Side-chain replacements in a minibinder against mouse SLAM family member 6

Target, the Ig-like V-type domain: SSDPQLMNGVLGESAVLPLKLPAGKIANIIIWNYEWEASQVTALVINLSNPESPQIMNTDVKKRLNITQSYSLQISNLTMADTGSYTAQITTKDS

Starting binder, 65 residues: SEEEEDEAERRRLFREKERLLARIKEQGSGGEAGEAVLQRFYQVADRLAELQERRRRYRARRRRQ

Predicted structure:
Amino acid sequence: SSDPQLMNGVLGESAVLPLKLPAGKIANIIIWNYEWEASQVTALVINLSNPESPQIMNTDVKKRLNITQSYSLQISNLTMADTGSYTAQITTKDS
Amino acid sequence: SEEEEDEAERRRLFREKERLLARIKEQGSGGEAGEAVLQRFYQVADRLAELQERRRRYRARRRRQ
Repeated sequence: SSDPQLMNGVLGESAVLPLKLPAGKIANIIIWNYEWEASQVTALVINLSNPESPQIMNTDVKKRLNITQSYSLQISNLTMADTGSYTAQITTKDS
Repeated sequence: SEEEEDEAERRRLFREKERLLARIKEQGSGGEAGEAVLQRFYQVADRLAELQERRRRYRARRRRQ
């Protein structure tokens, strides 16, 4: 998992929240969460056995979410409702 | 009330989501059993998002008086 990240951006533009992968570990599942009205909501899940097909949760922001090649979270068309704390949880495989 | 029932369901589902995540961390997401755990995780996450949206609407109504 990673420390929460605060989103700052320009309304109507895109923001990218970088993913911090733990060194020396092989990632398995990446879960992007955000805090929305004092509750944590899962935005999307990346199963690295099939990274081309992330599971994007059925939320208000679903259409505006994407991932980068490095699995960072991208949010387009930023609104004031997107301001908040974002966290990636990462599961790993031991070798 | 409906709001109280929603909040109880949200707490219950959040605990289930945490248990499912722990299982994914210990067992992985592969194989038939791992895929089933992951699919349940998606279902729970979707329901939690729905409950959060309903909570937002309850709070908006209270602000309007």

The binder's two helices and connecting loop lie across target strands carrying Ile29, Ile31, Trp36, Val41, Thr42, Val45 and Thr91, and beside a target loop containing Met57 and Asp60. All structures and outcomes here come from computation, with nothing measured experimentally. Each variant is built on, and compared with, the current lead.

1. L21H+A49W. Binder Leu21 grazes target Ile31, Gln89 and Thr91, and Ala49 grazes target Val41, Asn58 and Thr59. The modelled interaction gets weaker. His21 rests on target Ile31 and Gln89, and Trp49 hydrogen-bonds to target Thr59 and the Thr42 backbone. However, binder Tyr42, Ala45 and Asp46 each lose contact somewhere along target Gln55 to Asn58, so the indole may displace its neighbors.

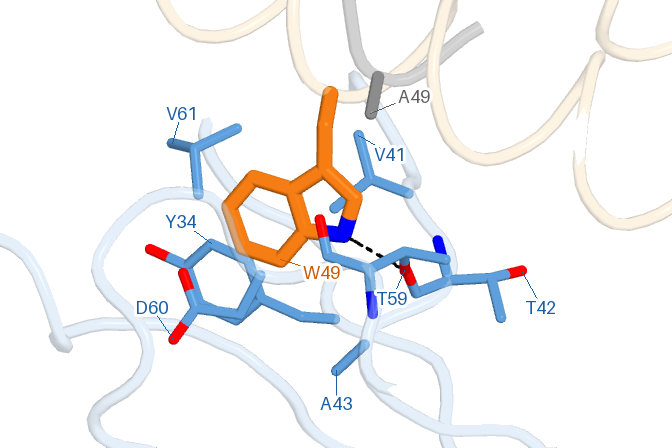
A49W near target Val41, Thr42 and Thr59, with the old side chain gray, the new one orange and target residues blue. These views use one predicted model apiece and draw its polar contacts as dashes; the text counts only contacts that most of the models share.

2. F41L+Q52E+E53P. Binder Phe41 covers target Ile31 and Val45, Gln52 contacts target Ser39 and Val41, and Glu53 sits near the like-charged target Asp60. The predicted loss is large. The binder shifts, Leu41 hardly reaches the target, and binder Arg56 loses its salt bridge to target Asp60. Proline plausibly distorts the second helix.

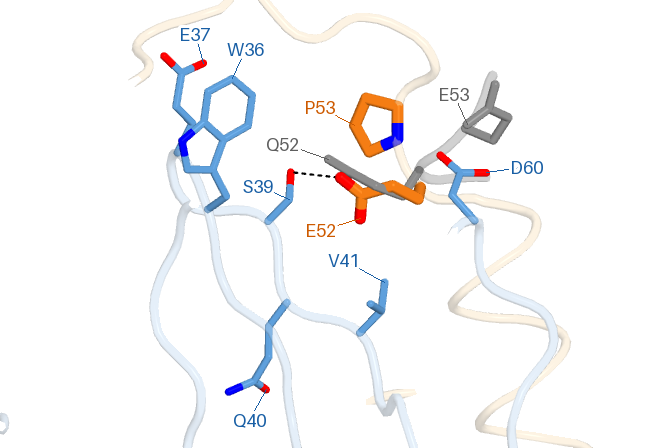
Q52E+E53P near target Ser39, Val41 and Asp60.

3. L38A+A45E. Binder Leu38 leans on target Asn47, and Ala45 on target Thr42 and Met57. This is computed to be strongly unfavorable, with no reliable binding arrangement. Forcing a carboxylate into a snug spot beside methionine is a likely cost.

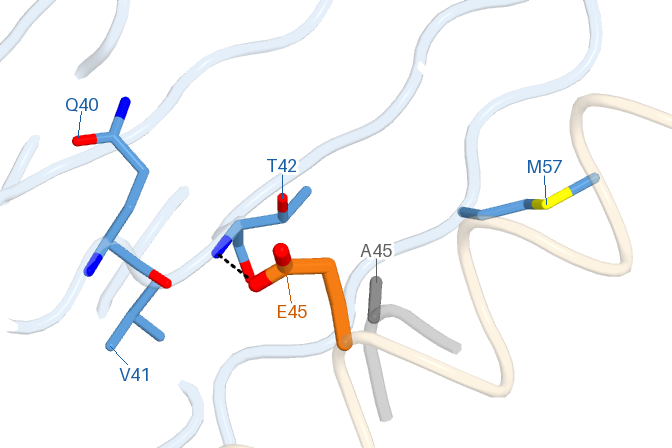
A45E near target Thr42 and Met57.

4. F41L+Q52F. The replacements remove binder Phe41 from target Ile31 and Val45, and Gln52 from target Ser39 and Val41. The pair is predicted to be tolerated, with little net change. Leu41 only skims target Ile29, while Phe52 spreads over target Tyr34, Trp36, Ser39 and Val41, perhaps compensating. The starting design stays the current lead.

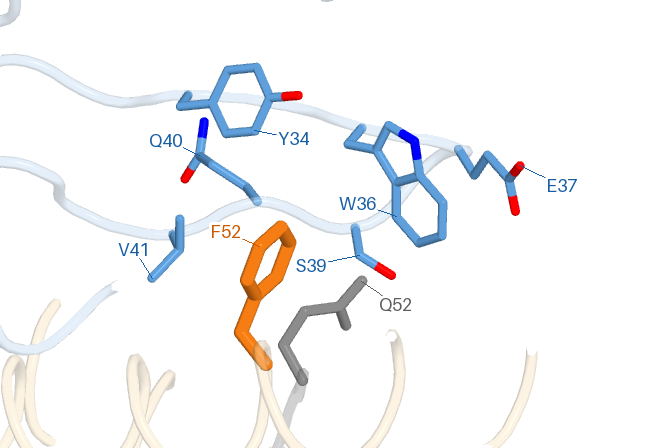
Q52F near target Tyr34, Trp36 and Val41.

5. Y42S+A49I. Binder Tyr42 spans target Val45, Gln55 and Met57, while Ala49 lies lightly against target Val41, Asn58 and Thr59. The modelled interface deteriorates sharply, leaving no trustworthy placement. Serine cannot cover the ring's footprint, and branched isoleucine may add crowding.

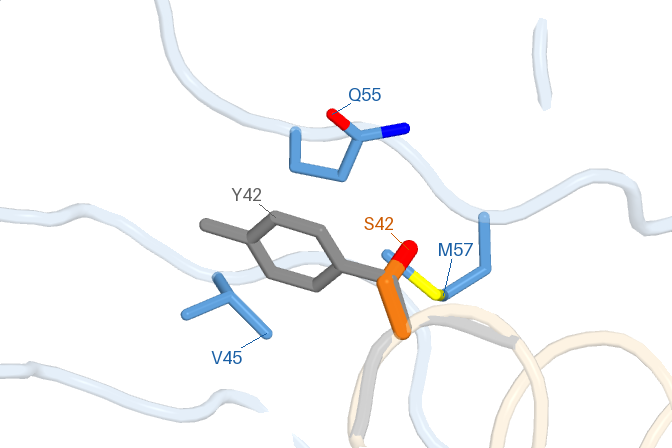
Y42S, overlaid on the earlier pose, near target Val45, Gln55 and Met57.

6. R10K+A49K. Binder Arg10 brushes target Ser39, and Ala49 brushes target Val41, Asn58 and Thr59. A large predicted loss follows, and the binder is no longer reliably positioned. Since the first replacement is conservative, a long, charged residue at 49 is the likelier cause.

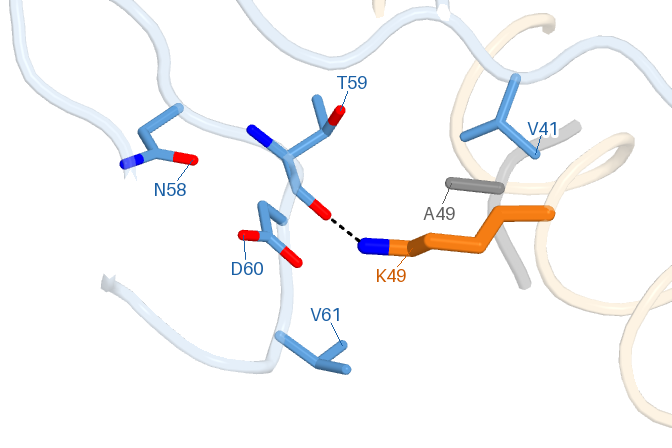
A49K near target Val41, Asn58 and Thr59.

7. R10Y+F14A+K17E+R55A. Binder Lys17 hydrogen-bonds to target Thr42, while Arg10, Phe14 and Arg55 skim the target stretch from Glu37 to Gln40. The set is predicted to be damaging. Glu17 keeps the bond and Tyr10 stays peripheral, but both alanines lose touch, and binder Gln52 loses its bond to target Ser39. Light contacts may add up here.

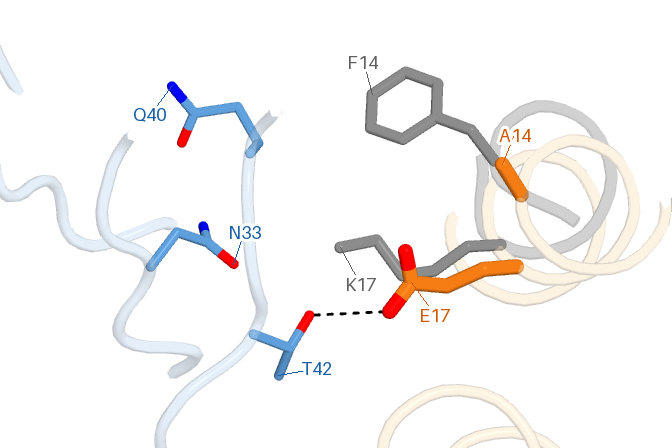
K17E+F14A near target Gln40 and Thr42.

8. L21Y+E53D. Binder Leu21 only just reaches target Ile31, Gln89 and Thr91, and Glu53 faces target Asp60. The modelled interaction gets stronger, making this the current lead. Tyr21 lies firmly against those same target residues, probably filling space that leucine leaves open. Asp53 hydrogen-bonds to the target Asp60 backbone, although the like charges remain close.

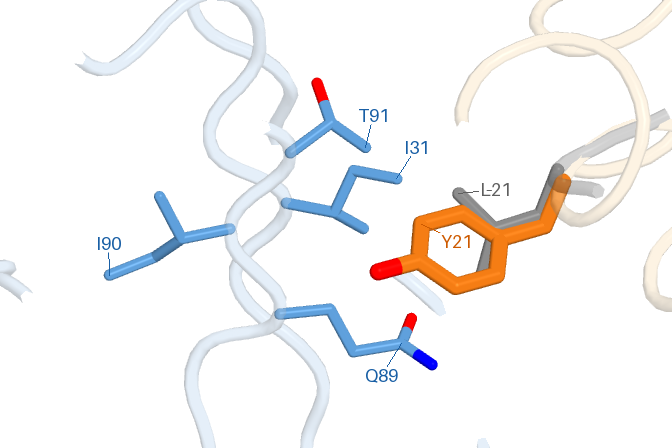
L21Y near target Ile31, Gln89 and Thr91.

9. S29A+G30E+F41Y. In the binder loop, Ser29 bonds to target Asn28 and touches target Ile29, while Gly30 has no lasting partner. Binder Phe41 covers target Ile31 and Val45. The combination is computed to be favorable and is carried forward. Ala29 retains target Ile29, Tyr41 preserves the ring contacts, and Glu30 forms a salt bridge with target Lys93, which may explain the gain.

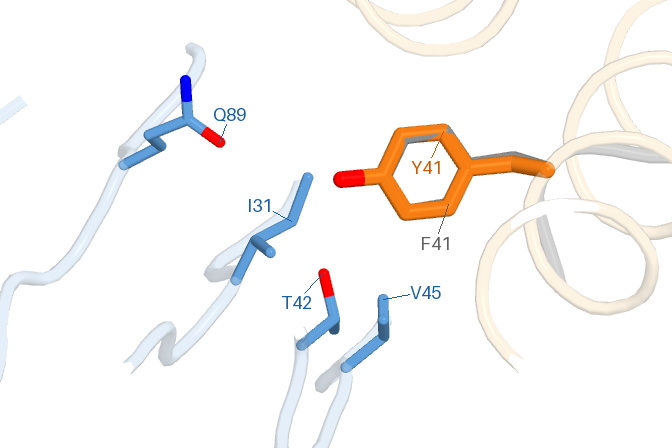
F41Y near target Ile31, Thr42 and Val45.

10. A49N+Q52H. Binder Ala49 is loosely next to target Val41, Asn58 and Thr59, and Gln52 bonds to target Ser39 and touches Val41. The modelled interaction is essentially unchanged, so neither replacement is kept. Asn49 bonds to the backbone of target Thr42 and Asn58, while His52 stays in contact but gives up its hydrogen bond. Position 49 seems able to accept a compact polar group.

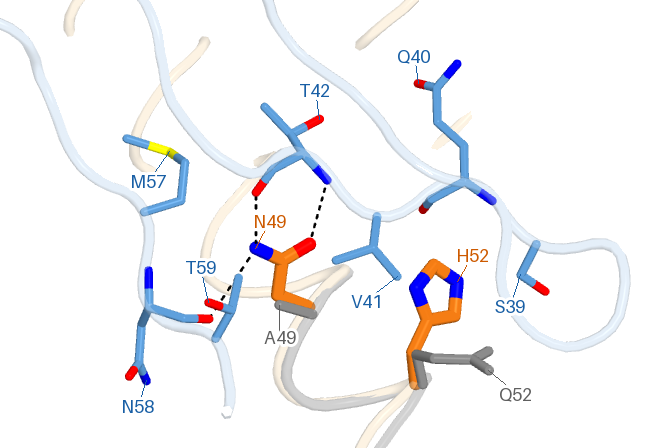
Q52H+A49N near target Ser39, Thr42 and Asn58.

11. K17V+I24S+Y42F+D46S. Binder Lys17 and Asp46 hydrogen-bond to target Thr42 and the Asn58 backbone, respectively. Binder Ile24 touches target Ile29, and Tyr42 covers target Val45, Gln55 and Met57. This is predicted to be severely damaging, and no dependable complex emerges. Polar and nonpolar anchors on both helices change together, so the cause cannot be isolated.

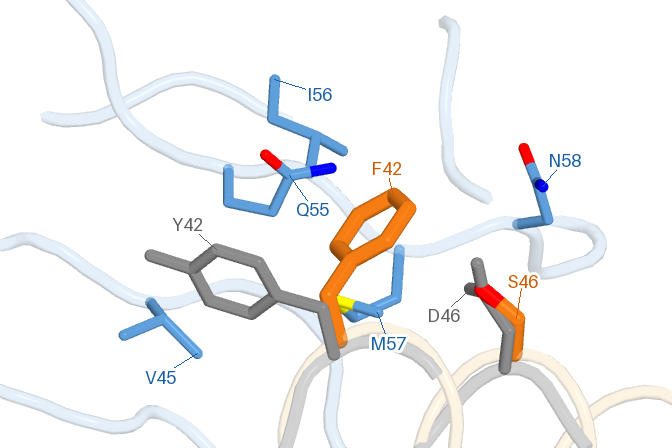
Y42F+D46S, overlaid on the earlier pose, near target Gln55, Met57 and Asn58.

12. F14Y+A29F+L38Q+R55L. Binder Phe14, Ala29 and Leu38 rest on target Gln40, Ile29 and Asn47, respectively, and Arg55 bonds to the target Glu37 backbone. The modelled interface improves, and this becomes the current lead. Phe29 extends across target Ile29, Val45 and Asn47 as Gln38 recedes. Tyr14 adds target Ser39, and binder Leu55 and Arg10 both meet target Trp36. Wider coverage at both ends probably outweighs the target Val45 contact that binder Tyr41 loses.

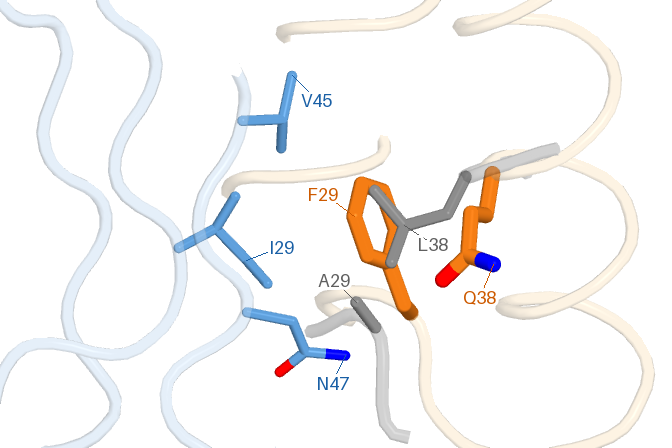
A29F+L38Q near target Ile29, Val45 and Asn47.

13. R10I+Y21N+Y42W+A45H. Binder Arg10 engages target Trp36 and Ser39, Tyr21 covers target Ile31, Gln89 and Thr91, and Tyr42 and Ala45 share target Met57. The result is a heavy predicted loss, without a credible docked structure. Asparagine surrenders aromatic coverage, while two bulkier residues may collide around the methionine.

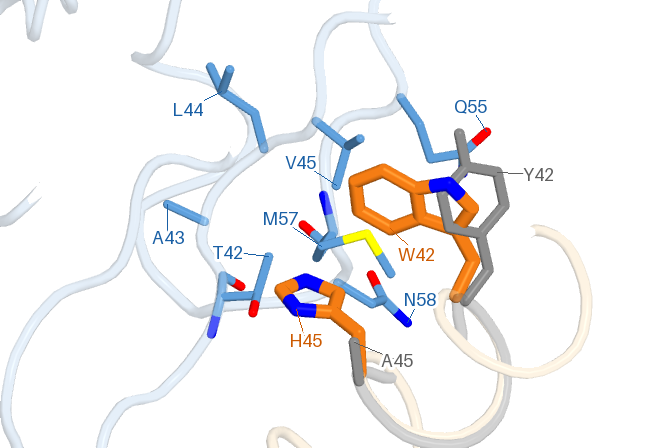
Y42W+A45H, overlaid on the earlier pose, near target Thr42, Val45 and Met57.

14. Y14F+F29S+Y41F+R59V. Binder Tyr14 touches target Ser39 and Gln40, and Phe29 covers target Ile29, Val45 and Asn47. Binder Tyr41 now bonds to target Thr42, and Arg59 pairs with target Glu37. The modelled interaction gets much weaker. Ser29 makes only a bond to target Asn28, Phe14 loses target Ser39, Phe41 cannot hydrogen-bond, and Val59 trades the salt bridge for target Trp36. These losses probably accumulate.

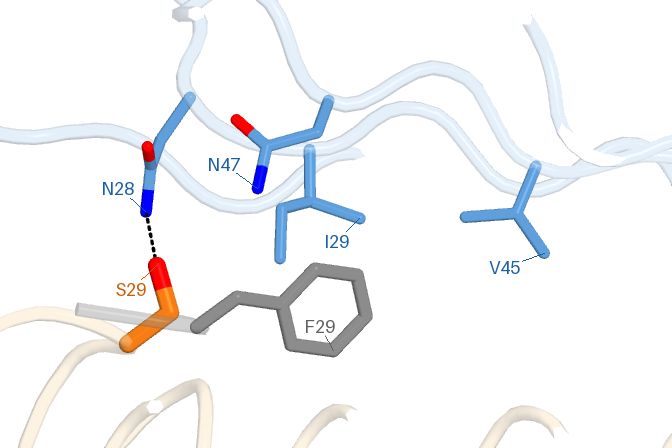
F29S near target Asn28, Ile29, Val45 and Asn47.

15. Y21P+F29M+R59K. Binder Tyr21 lies on target Ile31, Gln89 and Thr91, Phe29 on target Ile29, Val45 and Asn47, and Arg59 salt-bridges target Glu37. The variant is computed to be highly unfavorable, and its placement is uncertain. Proline is the main suspect, since it both removes a ring and interrupts the first helix's hydrogen bonding.

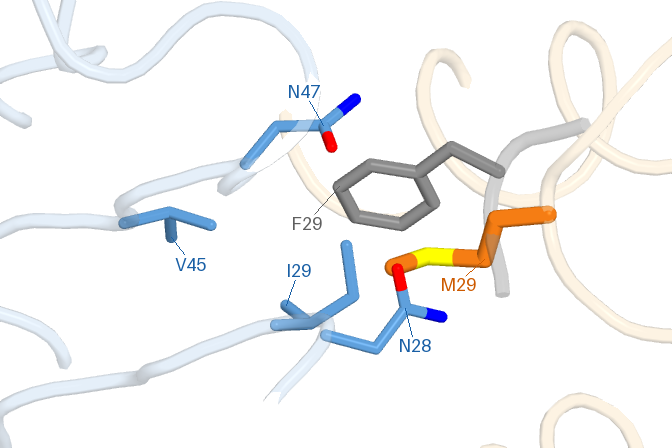
F29M, overlaid on the earlier pose, near target Ile29, Val45 and Asn47.

16. K17R+I24L+G28V. Binder Lys17 bonds to target Thr42 and the Gln40 backbone, Ile24 sits against target Ile29, and Gly28 brushes target Asn28 and Ile29. The modelled interface deteriorates. Arg17 keeps the bonds, but Leu24 loosens, Val28 loses contact, and binder Arg10 leaves target Trp36 and Ser39. Valine may also restrict a loop shape that glycine permits.

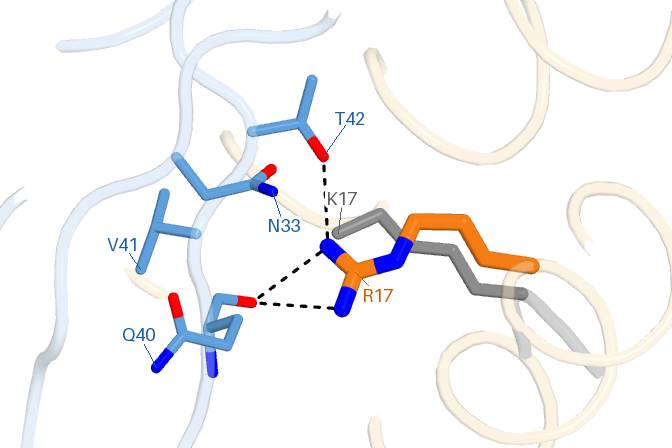
K17R near target Gln40 and Thr42.

17. K25Q+Q52Y+L55N. Binder Lys25 touches target Thr91, Gln52 bonds to target Tyr34, and both Gln52 and Leu55 lie against target Trp36. This brings a predicted loss. Gln25 holds its contact and Tyr52 covers more surface, though without the hydrogen bond. Asn55 and binder Arg10 both leave target Trp36, and uncovering that indole is a plausible cause.

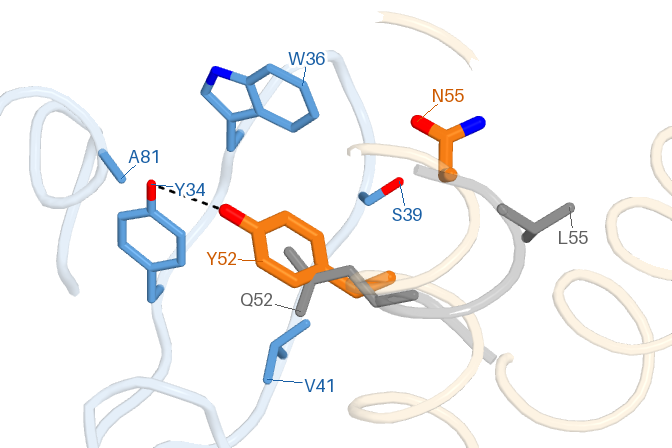
Q52Y+L55N near target Tyr34, Trp36 and Ser39.

The best design is variant 12, which also inherits from variants 8 and 9. Its modelled interface is confident and far better than the starting one.

Final sequence: SEEEEDEAERRRLYREKERLYARIKEQGFEGEAGEAVQQRYYQVADRLAELQDRLRRYRARRRRQ

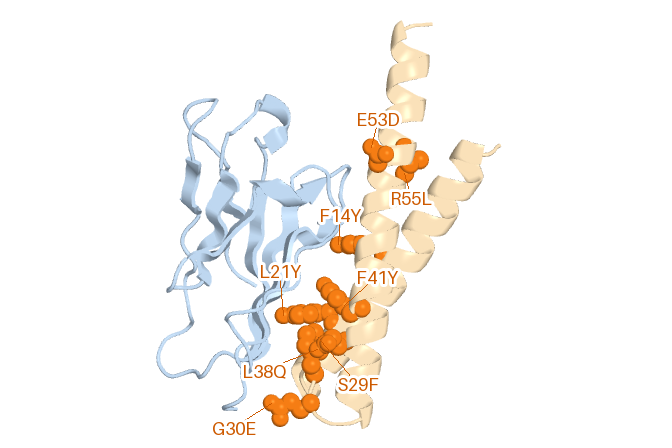
The final complex, with the target pale blue, the binder pale orange and side chains that differ from the start as orange spheres.

The predictions favor broad aromatic coverage of this target: binder Tyr21 over target Ile31, Gln89 and Thr91, Phe29 over target Ile29, Val45 and Asn47, Tyr41 on target Ile31, and Tyr42 over target Val45, Gln55 and Met57. Target Trp36 appears to suit the nonpolar surfaces of binder Leu55, Arg10 and Arg56. Every variant changes several residues, so these individual preferences are inferences.

Around that core, the models favor hydrogen-bonding side chains at binder 17 and 41 for target Thr42, and at 46 for the target Asn58 backbone. Binder Arg56 and Arg59 complement target Asp60 and Glu37. The Glu30 salt bridge to target Lys93 is less certain, as it is not among the final contacts.

The predictions argue for keeping binder 45 small and 49 compact, whereas 52 seems to accept either an amide or a ring. They argue against proline within the helices, shrinking the main aromatic residues, and adding bulk or charge at 45 or 49, even when the larger side chain makes new contacts of its own.